The target is a heavy-metal-associated domain-containing protein from Microbacteriaceae.

Target sequence: MQTQFTIAGMHCAHCEGRIQREVGAIEGVSEVSSDYRTGIVIVTSAKTVPTVAFAAAVDEAGYDLLDV

Starting nanobody, numbered sequentially along the chain: QVQLVESGGGLVQAGGSLRLSCAASGATASLRIVTWFRQAPGKEREFVAAVLLRSGFTTYLPSVKGRFTISRDNAKNTVYLQMSSLKPEDTAVYYCGGARRARGDSVEDYDYWGQGTQVTVSS

In silico complex, binder last:
């Protein structure tokens, strides 16, 4: 299944590695796609991931999760 | 060590409003997330709302979204839950949970807990 959310604070291509690492470490996540220019992150997972877990991973990466 | 103390519970009629407070003391710089849970008699403790303390990001149980608002006052080390349009189904003991690392919406994801505050909504 896929979930899409938007983050703020990711301003360059080099910054995408942190979001991909932190979100990819969430249990059940198999793929993370991000675009620093739009702030859009698309996550492929085997199961529903609670919103707070996405928010936590984004916060660990140093960014802000906008509305999901 | 962080101590959490809830307050603001009470008896209120359906349709009414109440504001809960979760005051944190001790090593509060280590807190990353504060979350409200509730537990009705005979039920499991249920996620209600969370706030990330750095960014202010909030998320809610769908059945309370639009009625409850979680907020923070970092200068006072206090998190609030403003409850509006209360229903008898909201009757529960409300707990605040805190964590040094935000992980999820399960009881096991939180390191610190308050003692709870009773909210009773009469019809």
């Amino acid at each position: 299944m896929q979930t899409q959310f938007t983050i703020a604070g990711m301003h360059c291509a080099h910054c995408e590695g942190r979001i991909q690492r932190e979100v990819g470490a969430i249990e059940g996540v198999s793929e993370v796609s991000s675009d620093y220019r739009t702030g859009i992150v698309i996550v492929t997972s085997a199961k529903t991931v609670p919103t707070v877990a996405f928010a936590a991973a984004v916060d660990e990466a140093g960014y802000d999760l906008l509305d999901v | 060590q962080v101590q959490l103390v809830e307050s603001g519970g009470g008896l209120v009629q359906a349709g009414g409003s109440l504001r809960l407070s979760c005051a944190a003391s001790g090593a509060t710089a280590s807190l990353r997330i504060v979350t409200w849970f509730r537990q009705a008699p005979g039920k499991e403790r249920e996620f209600v709302a969370a706030v990330l303390l750095r960014s202010g990001f909030t998320t809610y149980l769908p059945s309370v979204k639009g009625r409850f608002t979680i907020s923070r006052d970092n200068a006072k080390n206090t998190v609030y839950l403003q409850m509006s349009s209360l229903k008898p189904e909201d009757t529960a003991v409300y707990y605040c949970g805190g964590a040094r690392r935000a992980r999820g919406d399960s009881v096991e994801d939180y390191d610190y807990w308050g003692q709870g505050t009773q909210v009773t909504v009469s019809s």

All structures here, and every gain, loss or lack of change in binding, are computed rather than measured.

## Trial 1

R32→L in CDR1, with R54→L and F57→L in CDR2, makes predicted binding much weaker than in the starting design, our first reference. In that reference, R32 forms salt bridges with target D59 and E60. R54 pairs with target D59 and D64 and hydrogen-bonds to the Y63 backbone, while F57 rests against target T51, A55 and L65. Leucine supplies neither charge nor an aromatic ring, which may explain the loss, but the variant has no reliable pose to check.

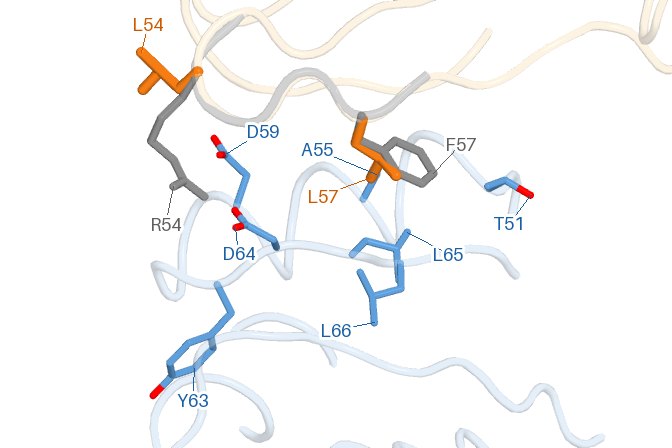
F57→L and R54→L overlaid on the reference pose near target T51, D59, D64 and L65, with old side chains gray, new ones orange and target residues blue. These views use one predicted model apiece and draw its polar contacts as dashes; only those that persist from model to model count as bonds in the text.

## Trial 2

With S55→R in CDR2 and G104→L in CDR3, predicted affinity is far lower. S55 only grazes target D64, and G104 grazes target V52 and A53. The larger side chains may be hard to accommodate, though the variant's placement is too uncertain to tell.

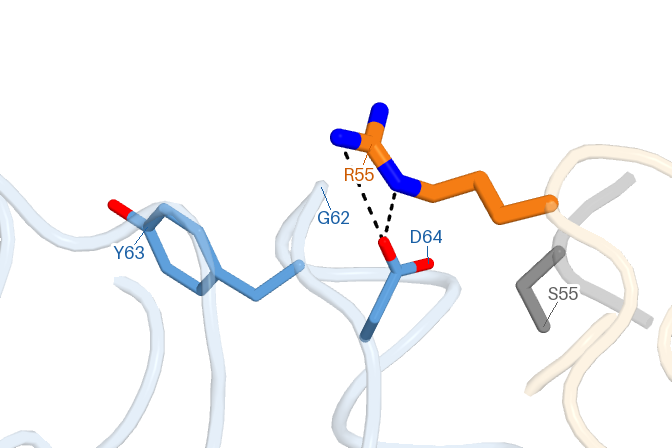
S55→R beside target G62, Y63 and D64.

## Trial 3

The pair F57→L and G104→N is strongly disfavored by the calculation. No dependable complex emerges. Leucine may cover target T51, A55 and L65 less well than the ring does, and replacing glycine may restrict the CDR3 backbone.

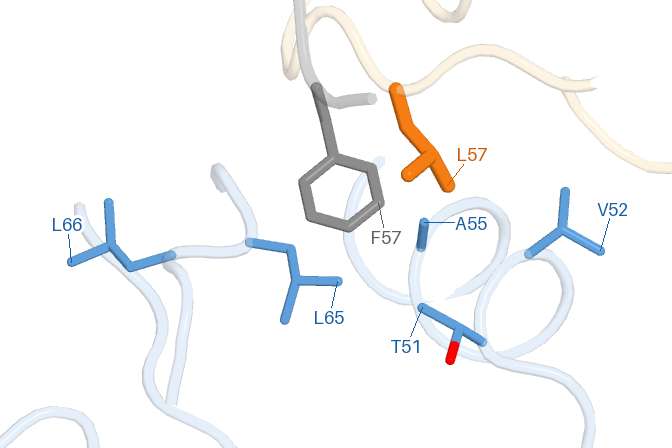
F57→L with target T51, A55 and L65.

## Trial 4

Combining R54→K with the CDR3 mutations A102→E and Y110→I gives much weaker predicted binding. Lysine keeps the charge but may not reproduce arginine's hydrogen-bond network. A102 lies against target A56, so glutamate could bring a negative charge near target D59 and E60. Y110 has no consistent contact to lose. Without a trustworthy pose, these explanations remain guesses.

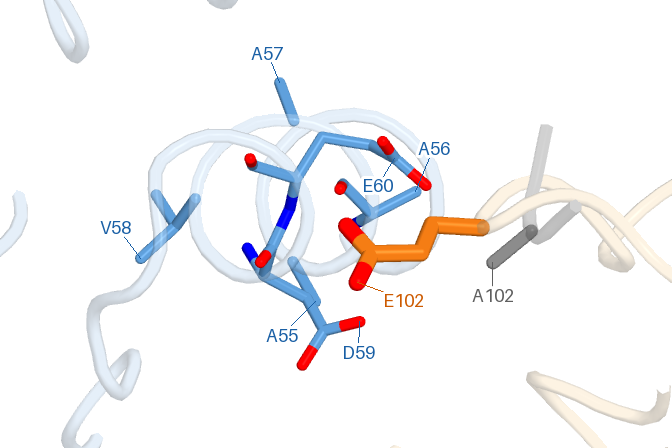
A102→E overlaid on the reference pose near target A56, D59 and E60.

## Trial 5

R101→K, A102→S and R103→K, all in CDR3, leave predicted affinity about the same, so the reference stays. Where R101 skims target E22 and E60, K101 packs against E60. S102 keeps the contact with target A56 and adds a backbone hydrogen bond to E60, while K103 remains peripheral. The added contacts bring no net computed benefit.

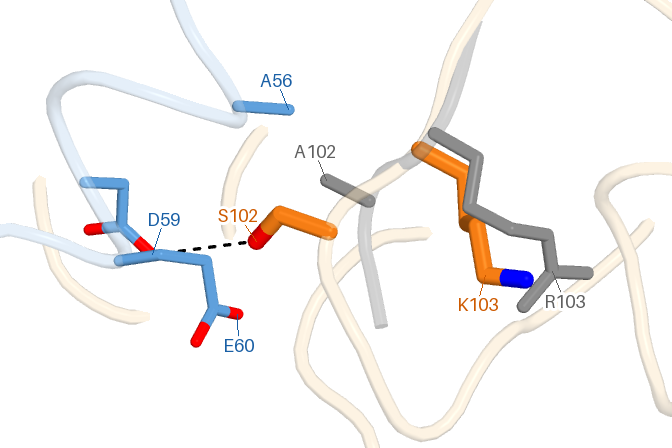
A102→S and R103→K near target A56, D59 and E60.

## Trial 6

The variant carrying T59→S in CDR2, R103→K and Y110→R is predicted to bind more weakly. T59 sits against target V52, and serine lacks a methyl group that may help there. R103 only brushes target A53 and A56. The variant cannot be placed reliably, so the cause stays open.

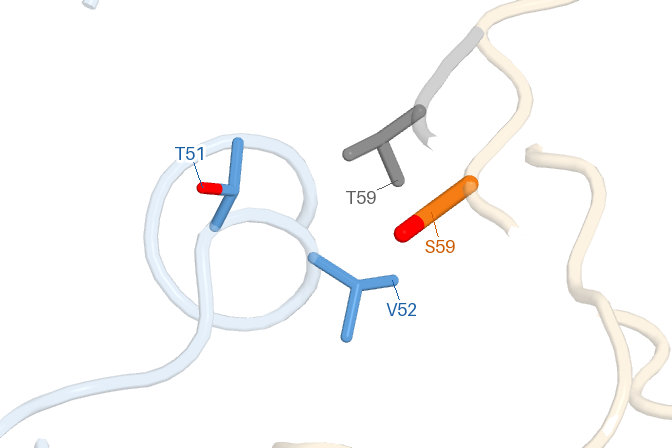
T59→S next to target T51 and V52.

## Trial 7

L52→Y in CDR2 plus D105→M in CDR3 is computed to be highly unfavorable. L52 meets the target helix at A55 and D59, and D105 contacts target P50 and V52. Tyrosine may be too bulky against the helix, although no convincing pose confirms a clash.

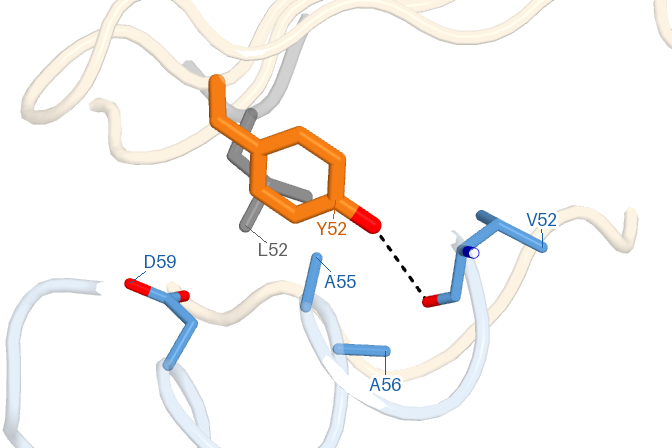
L52→Y with target A55, A56 and D59.

## Trial 8

After S55→T and R101→K, predicted binding is essentially unchanged, and neither is kept. T55 makes only glancing contact with target D59 and D64, while K101 again settles against target E60. Both conservative changes appear tolerated.

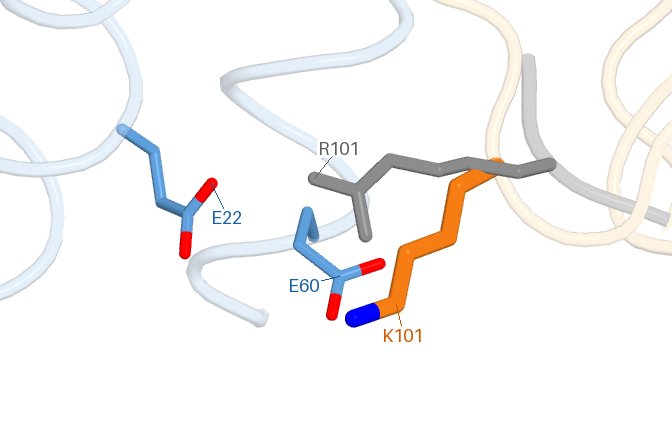
R101→K beside target E22 and E60.

## Trial 9

R32→P together with R54→S lowers predicted affinity. Neither replacement can form the arginines' salt bridges to target D59, E60 and D64, and proline may also distort CDR1. How this variant would dock is unclear.

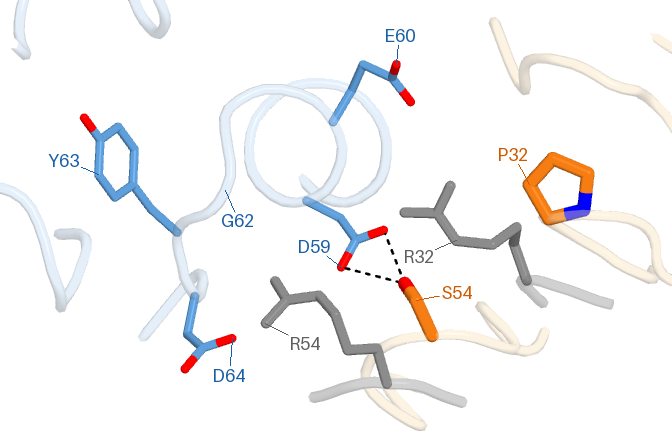
R54→S and R32→P near target D59, E60, Y63 and D64.

## Trial 10

R32→I, A50→W in CDR2 and F57→V are jointly disfavored by the calculation. Isoleucine offers the target's acids no polar partner, and valine shrinks the side chain facing target L65. Tryptophan adds bulk where A50 just reaches target V52. With the pose unresolved, any of them could be responsible.

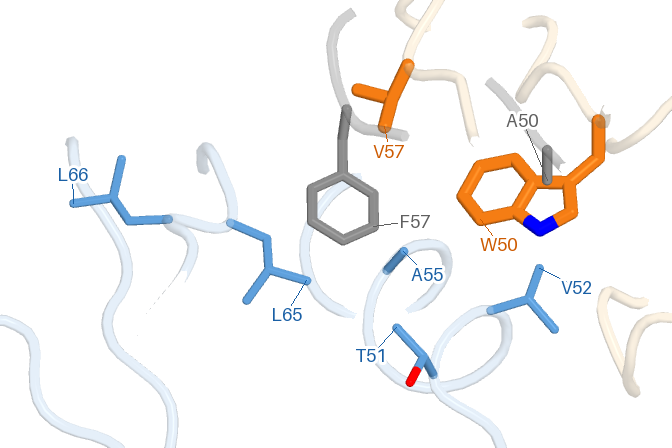
F57→V and A50→W with target T51, V52, A55 and L65.

## Trial 11

With F57→L and R103→G, the nanobody is predicted to bind more weakly. It has no well-defined pose. Since R103 contacts the target so lightly, losing the ring against target T51, A55 and L65 is the likelier cause, though glycine could also loosen CDR3.

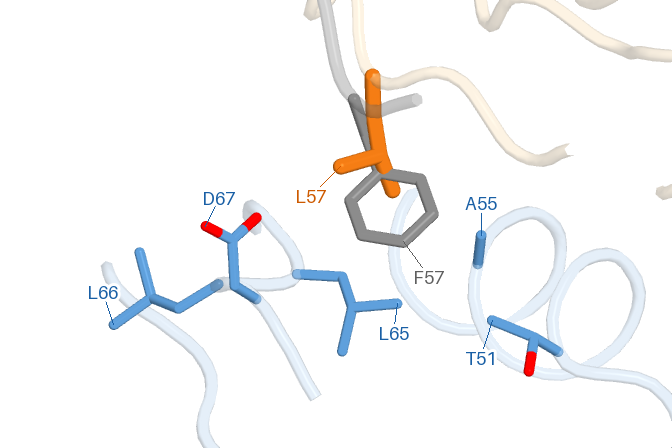
F57→L near target T51, A55, L65 and L66.

## Trial 12

R32→Q, with S106→E and E108→G in CDR3, gives stronger predicted binding, and this variant becomes the reference. In place of the salt bridges to target D59 and E60, Q32 hydrogen-bonds to D59 and the A56 backbone and packs against A56. Framework F47 gains contact with target V52 as binder T59 loses it, and R101 replaces A102 against target A56.

A positive charge at binder position 32 therefore looks dispensable. Glutamine is the tempting explanation for the gain, since positions 106 and 108 have no persistent target contact before or after, but they could act through loop shape.

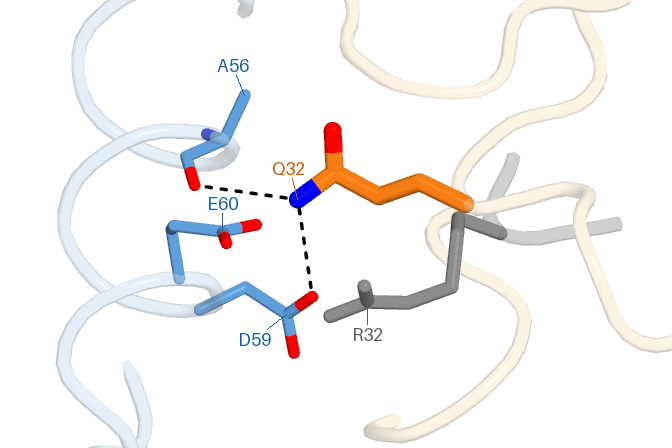
R32→Q with target A56, D59 and E60.

## Trial 13

Adding L52→F, F57→A and D105→S to the new reference makes predicted affinity far lower. Phenylalanine may crowd target A55 and D59, alanine removes the ring beside target L65, and serine shortens the side chain touching target P50. There is no credible pose to distinguish these effects.

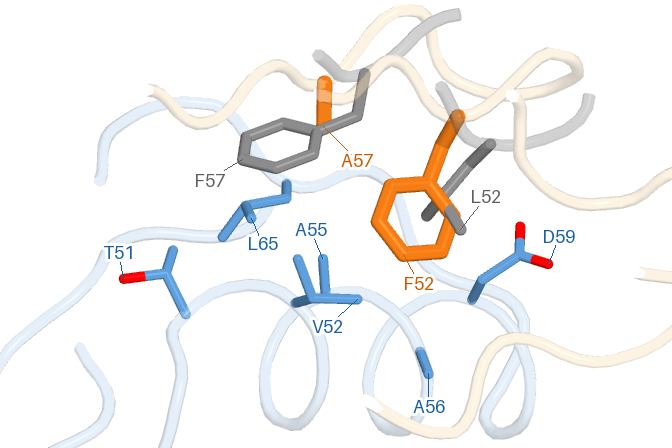
L52→F and F57→A near target T51, A55, D59 and L65.

## Trial 14

L52→V with R103→A is favored by the calculation, and both carry forward. Binder V52 retains leucine's contacts with target A55 and D59, while A103, like the arginine, touches the target only lightly. Binder A50 and T59 now pack against target V52, although R101 loses the contacts it had with target E22, A56 and E60. The shorter valine may let CDR2 sit closer, but its effect is not isolated.

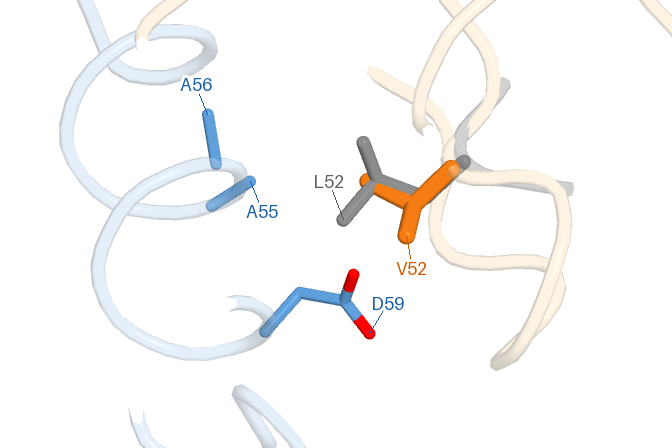
L52→V facing target A55, A56 and D59.

## Trial 15

The CDR2 mutations V52→M, S55→D and F57→H make predicted binding much weaker. Methionine restores length against the target helix, aspartate puts a like charge near target D64, and histidine offers target L65 a more polar ring. Each is a plausible liability, but the bound arrangement is uncertain.

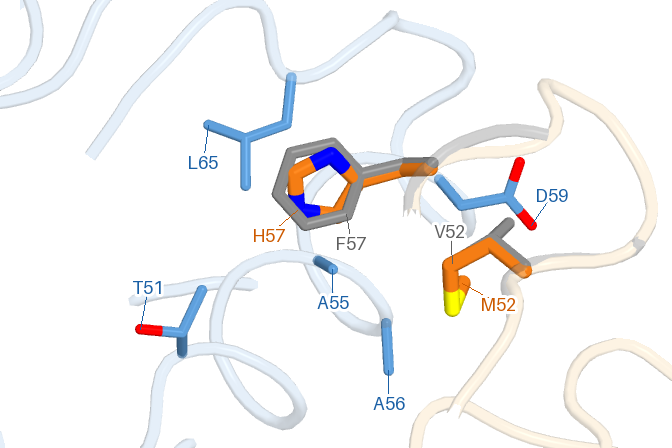
F57→H and V52→M overlaid on the reference pose near target T51, A55, D59 and L65.

## Trial 16

With A102→V and V107→A in CDR3, the design is predicted to bind much more tightly and becomes the reference. A102 only brushes target A56, and V102 just skims target V52 and A56. Position 107 has no lasting contact in either design.

Elsewhere, CDR1 residue I33 gains packing against target V52, and R101 recovers its salt bridge to target E22 and its contact with E60. Binder A50 loses its packing against target V52, as does binder V52 against target A55. The mutated residues' own contacts do not explain so large a gain, which may come from CDR3 repositioning.

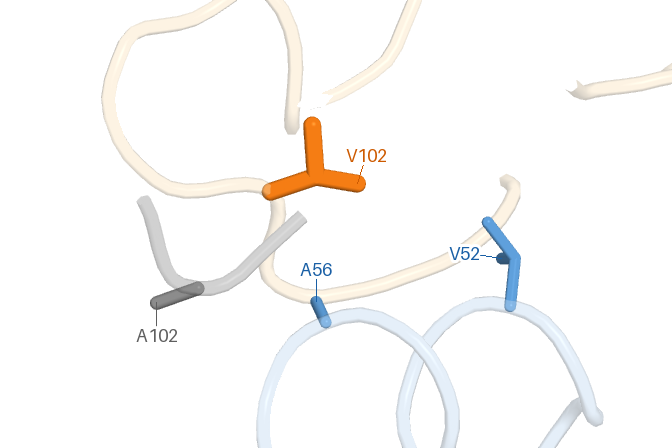
A102→V beside target V52 and A56.

## Trial 17

I33→L paired with S55→R is computed to be strongly unfavorable, so the reference stands. Unlike serine, R55 engages the target extensively, with salt bridges to D59 and D64 and hydrogen bonds to the G62 and Y63 backbones. However, neighboring R54 loses its bonds to target Y63 and D64, gaining one to the D59 backbone. L33 keeps isoleucine's contact with target V52 but not A56, and R101 lets go of target E22.

Binder A50 and V52 regain some packing, apparently too little to compensate. The adjacent arginines may compete for the same partners, a reminder to weigh new contacts against those they displace.

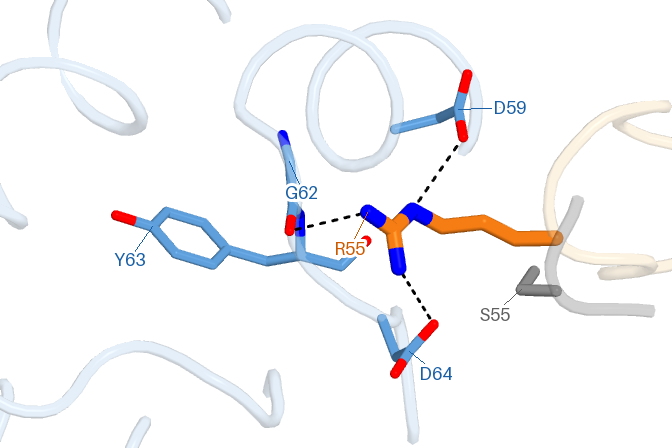
S55→R with target D59, G62, Y63 and D64.

## The resulting design

The best design comes from trial 16 and carries R32→Q, L52→V, A102→V, R103→A, S106→E, V107→A and E108→G. Its predicted affinity is far higher than the starting design's, and its interface is modelled with confidence.

Final sequence: QVQLVESGGGLVQAGGSLRLSCAASGATASLQIVTWFRQAPGKEREFVAAVVLRSGFTTYLPSVKGRFTISRDNAKNTVYLQMSSLKPEDTAVYYCGGARRVAGDEAGDYDYWGQGTQVTVSS

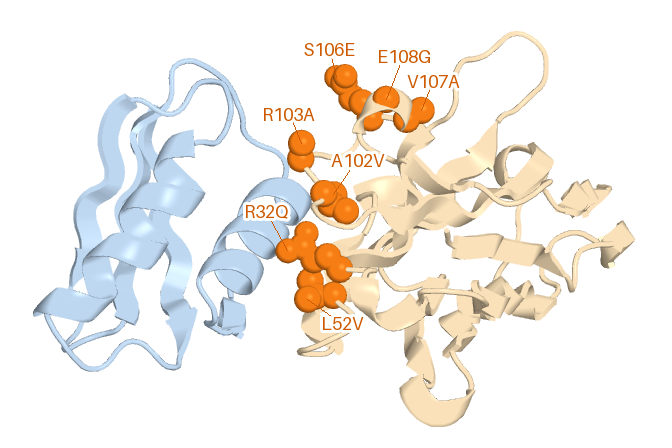
The final complex, with the target pale blue, the binder pale orange and side chains that differ from the start as orange spheres.

The predictions favor polar partners for this target's acidic residues: binder R54 for D59 and D64, binder Q32 for D59 and the nearby A56 backbone, and binder R101 for E22. Lysine at 101 appears tolerated in the starting background.

They also favor close packing along the target helix. Binder F57 covers target T51, A55 and L65, binder I33, F47 and T59 gather around target V52, and binder D105 touches target P50. The favored combinations have a compact valine at binder position 52 and small nonpolar residues at 102 and 103.

The calculation disfavors every tested variant that replaces binder R54, F57, G104 or D105, puts a nonpolar residue at 32, puts an aromatic residue or methionine at 52, or charges position 55. Because the mutations always come in groups, these are patterns across combinations, and no single mutation's effect is established.